Antibody mutations against a bacterial BFN domain-containing protein

The site on this bacterial BFN domain-containing protein mixes two kinds of chemistry. Nonpolar side chains on strands and helices lie close to charged groups, so an antibody must cover a greasy surface while accommodating its polar neighbors. All structures and binding outcomes here are computed predictions, not experimental measurements.

Target sequence: MARSVPYSLPARGPTPSSGKRGRLMPKEVTVAGVTVDPVTKSPIVVLRDPETGNVVPIWIGLLEANAIALALEGMEPPRPMTHDLMKSILHATGTRLRSVEIAEIRESTYYALLHLDGPGGSVRLDARPSDAIALALRCGVRILVSETVLAQSSIPAPAASESGASDKWDELLEKMDPEQFSKYKM

Starting antibody Fv: VH: QVQLQQSGPRLVRPSQTLSLTCAISGDSVSRLFIPWSWIRQSPSRGLEWLGRTSPGLGAPNKYAVSVESRITVNPDTSRNQFTLQLNSVTPEDTALYYCARSSLDDASNKLFAYWGQGTLVTVSS VL: QSALTQPASVSGSPGQSITISCTGTSSNIGGGNYVHWYQQHPDKAPKVLLYEDSKRPSGVSSRFSGSKSGNTASLTISGLQAEDQADYHCQSVDSNKYPVFGGGTKLTVL

Predicted structure:
Amino acid sequence: MARSVPYSLPARGPTPSSGKRGRLMPKEVTVAGVTVDPVTKSPIVVLRDPETGNVVPIWIGLLEANAIALALEGMEPPRPMTHDLMKSILHATGTRLRSVEIAEIRESTYYALLHLDGPGGSVRLDARPSDAIALALRCGVRILVSETVLAQSSIPAPAASESGASDKWDELLEKMDPEQFSKYKM
Amino acid sequence: QVQLQQSGPRLVRPSQTLSLTCAISGDSVSRLFIPWSWIRQSPSRGLEWLGRTSPGLGAPNKYAVSVESRITVNPDTSRNQFTLQLNSVTPEDTALYYCARSSLDDASNKLFAYWGQGTLVTVSS
Amino acid sequence: QSALTQPASVSGSPGQSITISCTGTSSNIGGGNYVHWYQQHPDKAPKVLLYEDSKRPSGVSSRFSGSKSGNTASLTISGLQAEDQADYHCQSVDSNKYPVFGGGTKLTVL
């Protein structure tokens, strides 16, 4: 019988000449709000990094913005809406939503992942950011943003005035150059 | 600049309906994703959120459990205002009533940055 | 009975620092919800003093600061001045997204 292959060795001693860079984890964010781009009249969901206070604005469709706003208000419609039905289907099939992640931007389009645990194992399902966020809010799970998206899209949040604290997102959006921020395809 | 101007009677008899109006200038009652609220204040209860309407959200009104069987909050887009109706009032409804605007700033929090001037309503025989 | 508990009154002398507490439960403050603070002078509507636990709107003195830990938020006023005499209200949201307020604290400047 052939001799076993040597095991992986432990890390070298305390001072390797090139430091090993640790893998950066996606950061947890909250939904800071839903508002409307004053120029294009398109809805925007605003994600906030609670550690830095920086925000990630994402342009989304009106129906999906309404689904997010309903969840933020804790509203239960008389009949299950699409995202409520999605939650019920997960439950009925024994599938758990673990988290969602705004994972990357490609050619001005945001891509999200649903991290699912089901009877057949773990699955990373492609989703629009708007649907991922709407579902995460209903399921009460974390919303994550990758380091790549944060580096590309994160901007400082504006300070609110005494009389205009709730208008801070309108001020942010008026300062943004729409040509530097792609519209989300629905 | 957003301003909220309240109007309505200051004295209401028990079992009657309390009715107040909040006129909006510098904004629209139909503004997308903006809730418009009524809040009251009494010495025994402090500030108490009563309910809100969100015509720009396309969602049912939301009311505090304590008053949900008696309260209606309605927008009036043609006059750019919203109203409070509280039915079957008792002396316990005596309070200083405010209209207020908030926004959907975060998943879990509502900040009331704009307030009307307040209307003291007394419920007495 | 308020969802959030505040002391009914607090007093201090000019120049001192005072702290007003606001205690909720795991269903509101302890659930990670923001706390807002309002200042209300006699015969005036409340106005935002602090928002999102500790942020100051422009025009609010840096003497006002906020913090939050677990189920309790705190408003601290340093360098107490006569004009700080007012009612102070904390506010959060509960697990059903209803706005909830504290009972209010009357601050007396001695």

H: and L: mark the antibody's heavy and light chains, and residues without a prefix belong to the target. Numbering is sequential along each chain rather than following an antibody scheme. Each variant is compared with the reference, the best design so far.

1. Q: What does H:S54I do in CDR-H2? A: It is expected to enhance affinity. The serine has no lasting contact with the target, whereas isoleucine rests against the helix residue Glu73, probably covering the nonpolar stem of that side chain. This variant becomes the reference.

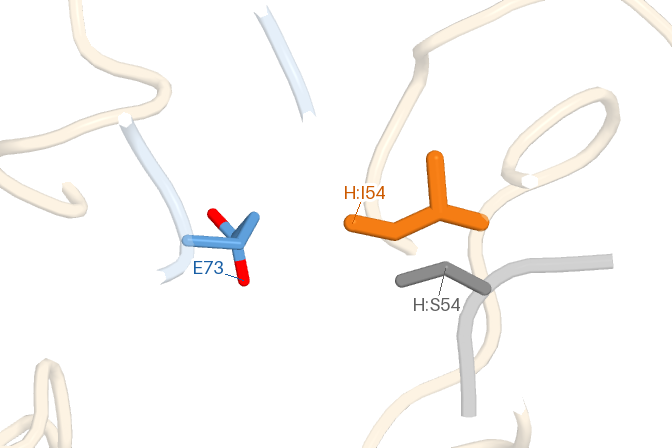
H:S54I beside Glu73, with the old side chain in gray, the new one in orange and target residues in blue. Dashes in these pictures mark polar contacts in a single prediction; only those that persist from model to model count as bonds in the text.

2. Q: How do H:L104G and H:A107Y fare together in CDR-H3? A: They are predicted to destabilize the complex severely. In the reference, H:Leu104 only grazes Gly33, Val34 and Thr35, and H:Ala107 brushes Ala32 and Glu73. The variant cannot be placed reliably on the target. Glycine may loosen the loop or tyrosine may crowd it, but the effects cannot be separated. The reference stands.

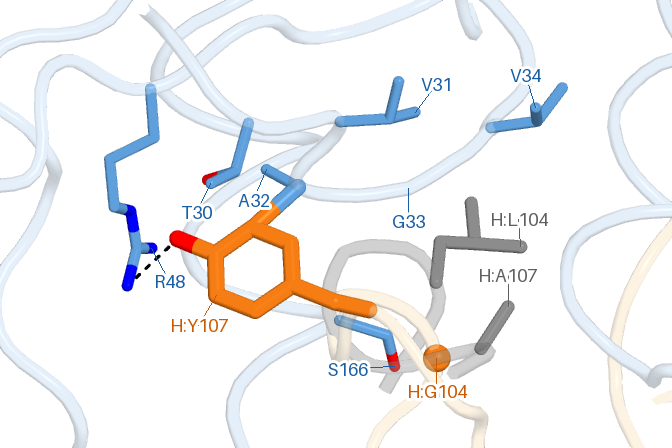
H:L104G and H:A107Y, shown with Thr30 through Val34, Arg48 and Ser166.

3. Q: What follows from H:F33T in CDR-H1 with H:L104H in CDR-H3? A: A large reduction in affinity is expected, and neither mutation is kept. H:Phe33 normally lies among Val34, Val36, Pro43, Leu62, Ala65, Asn66 and Ala69, while H:Leu104 skims the strand. No dependable binding geometry emerges for the variant. Threonine is plausibly too small for this mostly nonpolar patch, though the more polar histidine may also contribute.

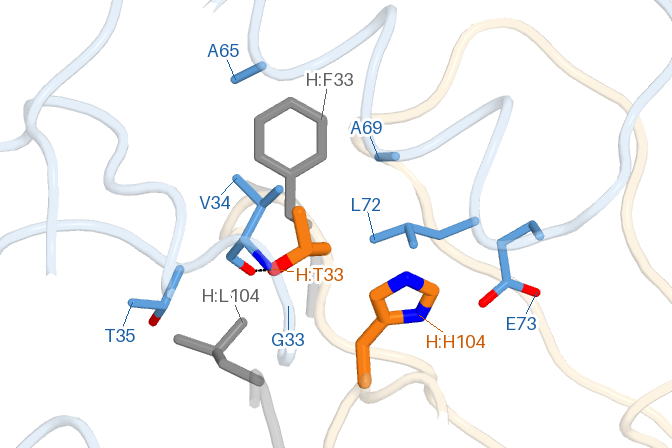
H:F33T and H:L104H, with target residues including Val34, Ala65, Ala69 and Glu73.

4. Q: What is the effect of L:Y34D in CDR-L1? A: Strong destabilization is predicted. The tyrosine hydrogen-bonds to Arg48, while aspartate keeps no regular target contact. Its charge could suit an arginine, but it is probably too short to reach. The tyrosine stays.

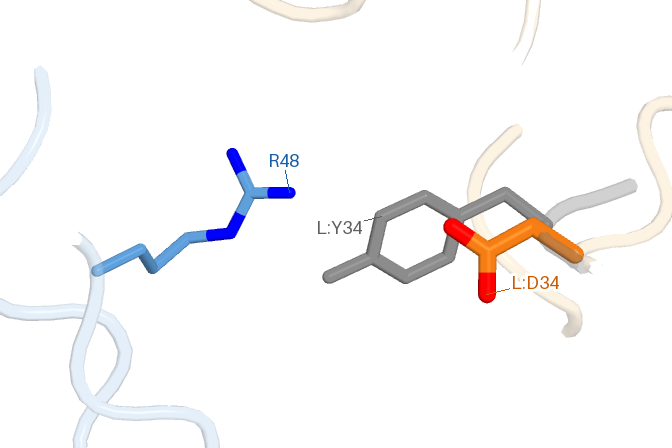
L:Y34D, shown with Arg48.

5. Q: What happens with H:G58S in CDR-H2 plus H:D105L in CDR-H3? A: The pair is predicted to stabilize the complex. H:Ser58 retains glycine's backbone hydrogen bond to Asn66 and also bonds to it through the side chain. H:Leu105 gives up aspartate's salt bridge to Lys168, stays against Trp169 and forms a backbone hydrogen bond to Arg48. Leucine may be a better neighbor for the tryptophan ring, but either mutation could account for the gain. Both enter the reference.

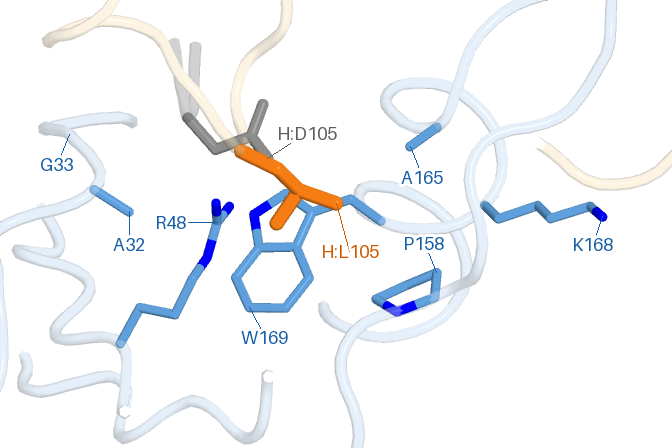
H:D105L, with target residues including Arg48, Lys168 and Trp169.

6. Q: How does CDR-H1 respond to H:R31H and H:L32W? A: Expected affinity is about the same. Histidine loses arginine's salt bridge to Asp170 and only brushes Val36, while tryptophan keeps leucine's contact with Val36 and also reaches Leu62. Added packing may offset the lost charge pair, although CDR-H3 contacts shift too. Neither mutation is adopted.

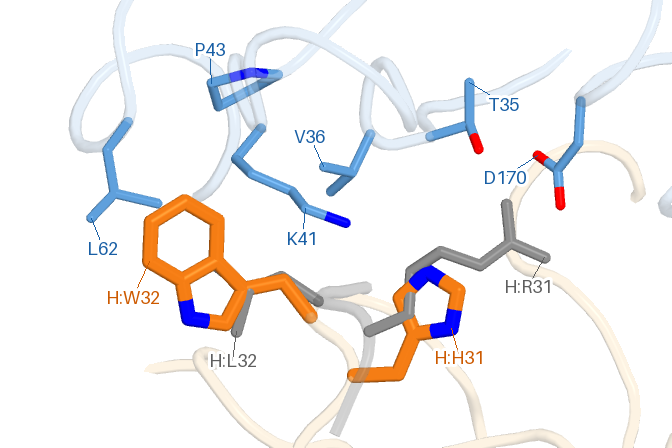
H:R31H and H:L32W, with target residues including Val36, Leu62 and Asp170.

7. Q: What does H:A113M do in CDR-H3? A: It leaves predicted stability essentially unchanged. Alanine lightly touches Ser163 and Gly164, and the longer methionine lies against Ala160. Extra bulk beside this target loop appears to offer little, and the reference is retained.

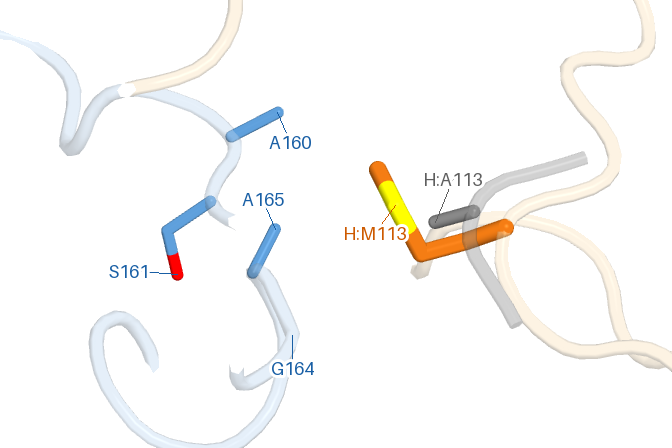
H:A113M, shown with Ala160, Ser161, Gly164 and Ala165.

8. Q: What about H:S108N and H:K110R, both in CDR-H3? A: No clear change in affinity is expected. Asparagine loses serine's hydrogen bond to the Val31 backbone, while arginine preserves lysine's salt bridge to Glu73. The serine bond seems dispensable, and either positive side chain seems to serve. The reference stays as it is.

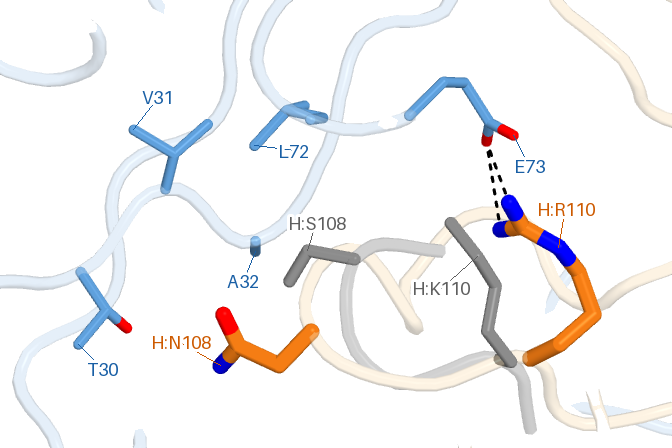
H:S108N and H:K110R, with target residues including Val31 and Glu73.

9. Q: How do H:R52H and H:A59I fare in CDR-H2? A: Together they are expected to enhance affinity. Histidine replaces arginine's salt bridge to Glu73 with a hydrogen bond. Where alanine touches Met75, isoleucine meets Asn66 and Leu70. Nearby, H:Leu57 moves from Ala69 and Leu70 to Leu62 and Leu63, and H:Ser58 loses its backbone bond to Asn66. The loop may now fit the helix better, though neither mutation can be credited alone. Both are carried forward.

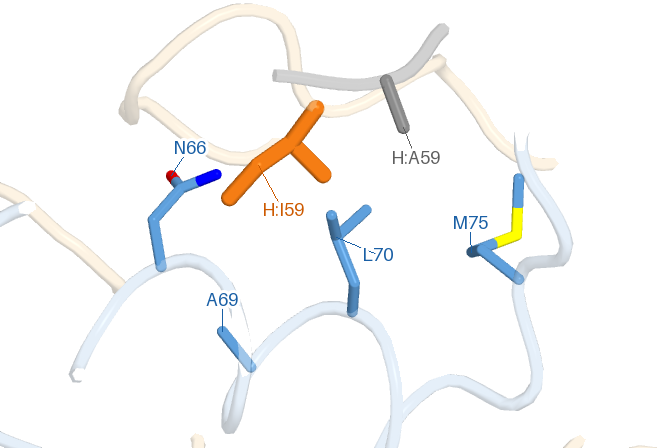
H:A59I, shown with Asn66, Ala69, Leu70 and Met75.

10. Q: What results from H:R31Y in CDR-H1 with H:D106L in CDR-H3? A: The complex is predicted to be about as stable as before. Tyrosine forfeits the Asp170 salt bridge and only grazes that residue and Val36. H:Leu106 pairs its backbone with Val34 instead of Ala32 and leans on Ala69, while H:Leu104 leaves Val34 for Ser166. This looks like an even trade of contacts, and neither mutation is kept.

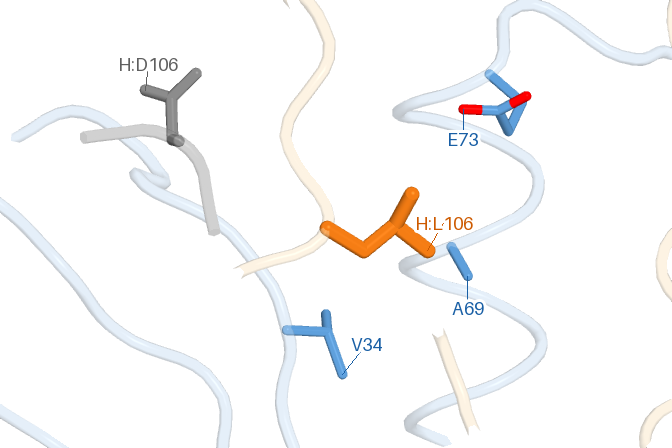
H:D106L with Val34, Ala69 and Glu73, the old antibody overlaid on the new pose.

11. Q: What is the effect of H:L105D in CDR-H3? A: It is expected to reduce affinity sharply. Leucine sits against Gly33, Thr35, Val46 and Trp169. Aspartate keeps only Trp169, to which it also hydrogen-bonds, and H:His52 loses its bond to Glu73. A charge probably sheds water at too high a cost here. This lone reversal supports a role for leucine in variant 5, and leucine remains.

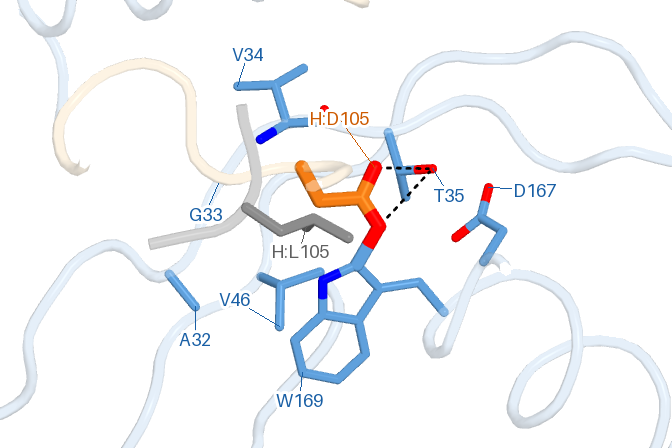
H:L105D, with target residues including Gly33, Thr35, Val46 and Trp169.

12. Q: How does H:S108D fare in CDR-H3? A: Predicted affinity holds roughly level. Serine now only brushes Ala165, and aspartate finds no consistent partner. As with asparagine earlier, this suggests that the position contributes little. The reference is unchanged.

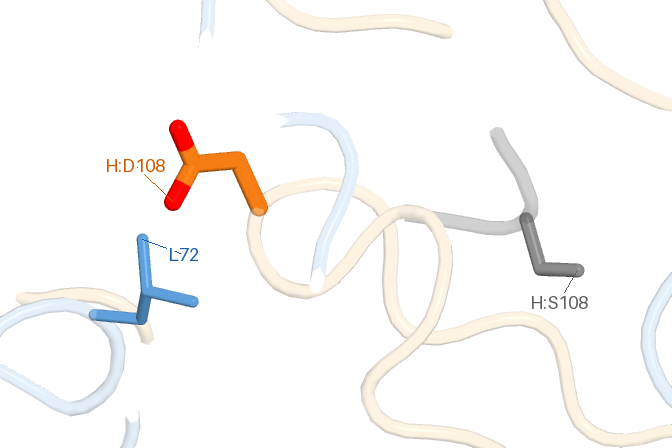
H:S108D with Leu72, the old antibody overlaid on the new pose.

13. Q: What do H:D106S and H:A113P do in CDR-H3? A: They have little effect on predicted stability. Aspartate pairs backbone to backbone with Ala32, and serine still hydrogen-bonds to that residue's backbone. Proline, like alanine, merely skims the loop around Glu162 and Ser163. Neither original side chain appears essential, but both stay in the reference.

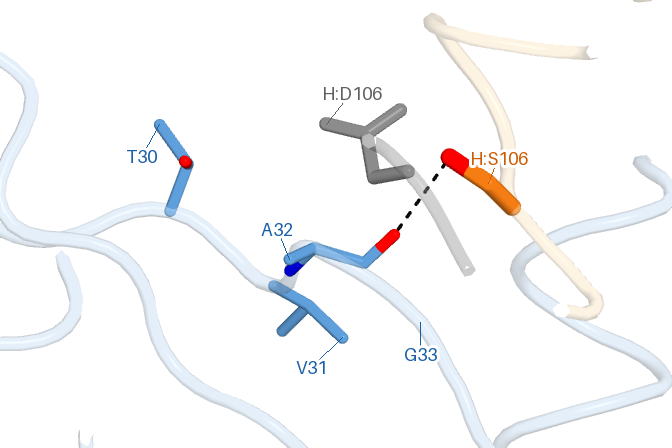
H:D106S, shown with Thr30 through Gly33.

14. Q: What happens with L:P57A in CDR-L2? A: Affinity is expected to remain similar. Proline rests on Ser161, whereas alanine contacts Glu162 and neighboring L:Ser58 takes up Ser161, which may compensate. The mutation is not adopted.

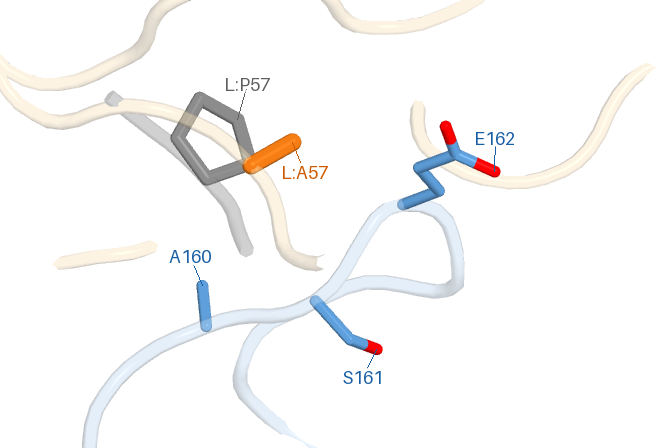
L:P57A, shown with Ala160, Ser161 and Glu162.

The best design overall is variant 9, carrying H:R52H, H:S54I, H:G58S, H:A59I and H:D105L. Its complex is modelled with confidence and is predicted to be far more stable than the starting one.

Final sequence: VH: QVQLQQSGPRLVRPSQTLSLTCAISGDSVSRLFIPWSWIRQSPSRGLEWLGHTIPGLSIPNKYAVSVESRITVNPDTSRNQFTLQLNSVTPEDTALYYCARSSLLDASNKLFAYWGQGTLVTVSS VL: QSALTQPASVSGSPGQSITISCTGTSSNIGGGNYVHWYQQHPDKAPKVLLYEDSKRPSGVSSRFSGSKSGNTASLTISGLQAEDQADYHCQSVDSNKYPVFGGGTKLTVL

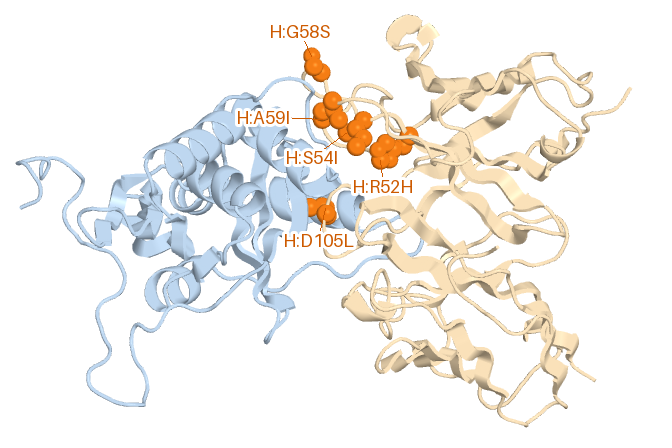
The final complex, with the target in pale blue, the antibody in pale orange and the side chains that differ from the start as orange spheres.

For this target, the predictions favor nonpolar packing bordered by polar partners. The clearest preferences are for H:Leu105 between the strands and Trp169, and H:Ile54 against Glu73. Paired mutations also point, less directly, to an aromatic H:Phe33 between strand and helix, an aliphatic H:Leu104 at Val34, and H:Ile59 along the helix. Around these, H:His52 hydrogen-bonds to Glu73, and the positive H:Lys110 forms a salt bridge with it.

The predictions argue against aspartate in place of H:Leu105 or L:Tyr34, and against the paired mutations that remove H:Leu104. The mutations tried at H:Arg31, H:Leu32, H:Asp106, H:Ser108, H:Ala113 and L:Pro57 are tolerated but bring no expected gain in affinity.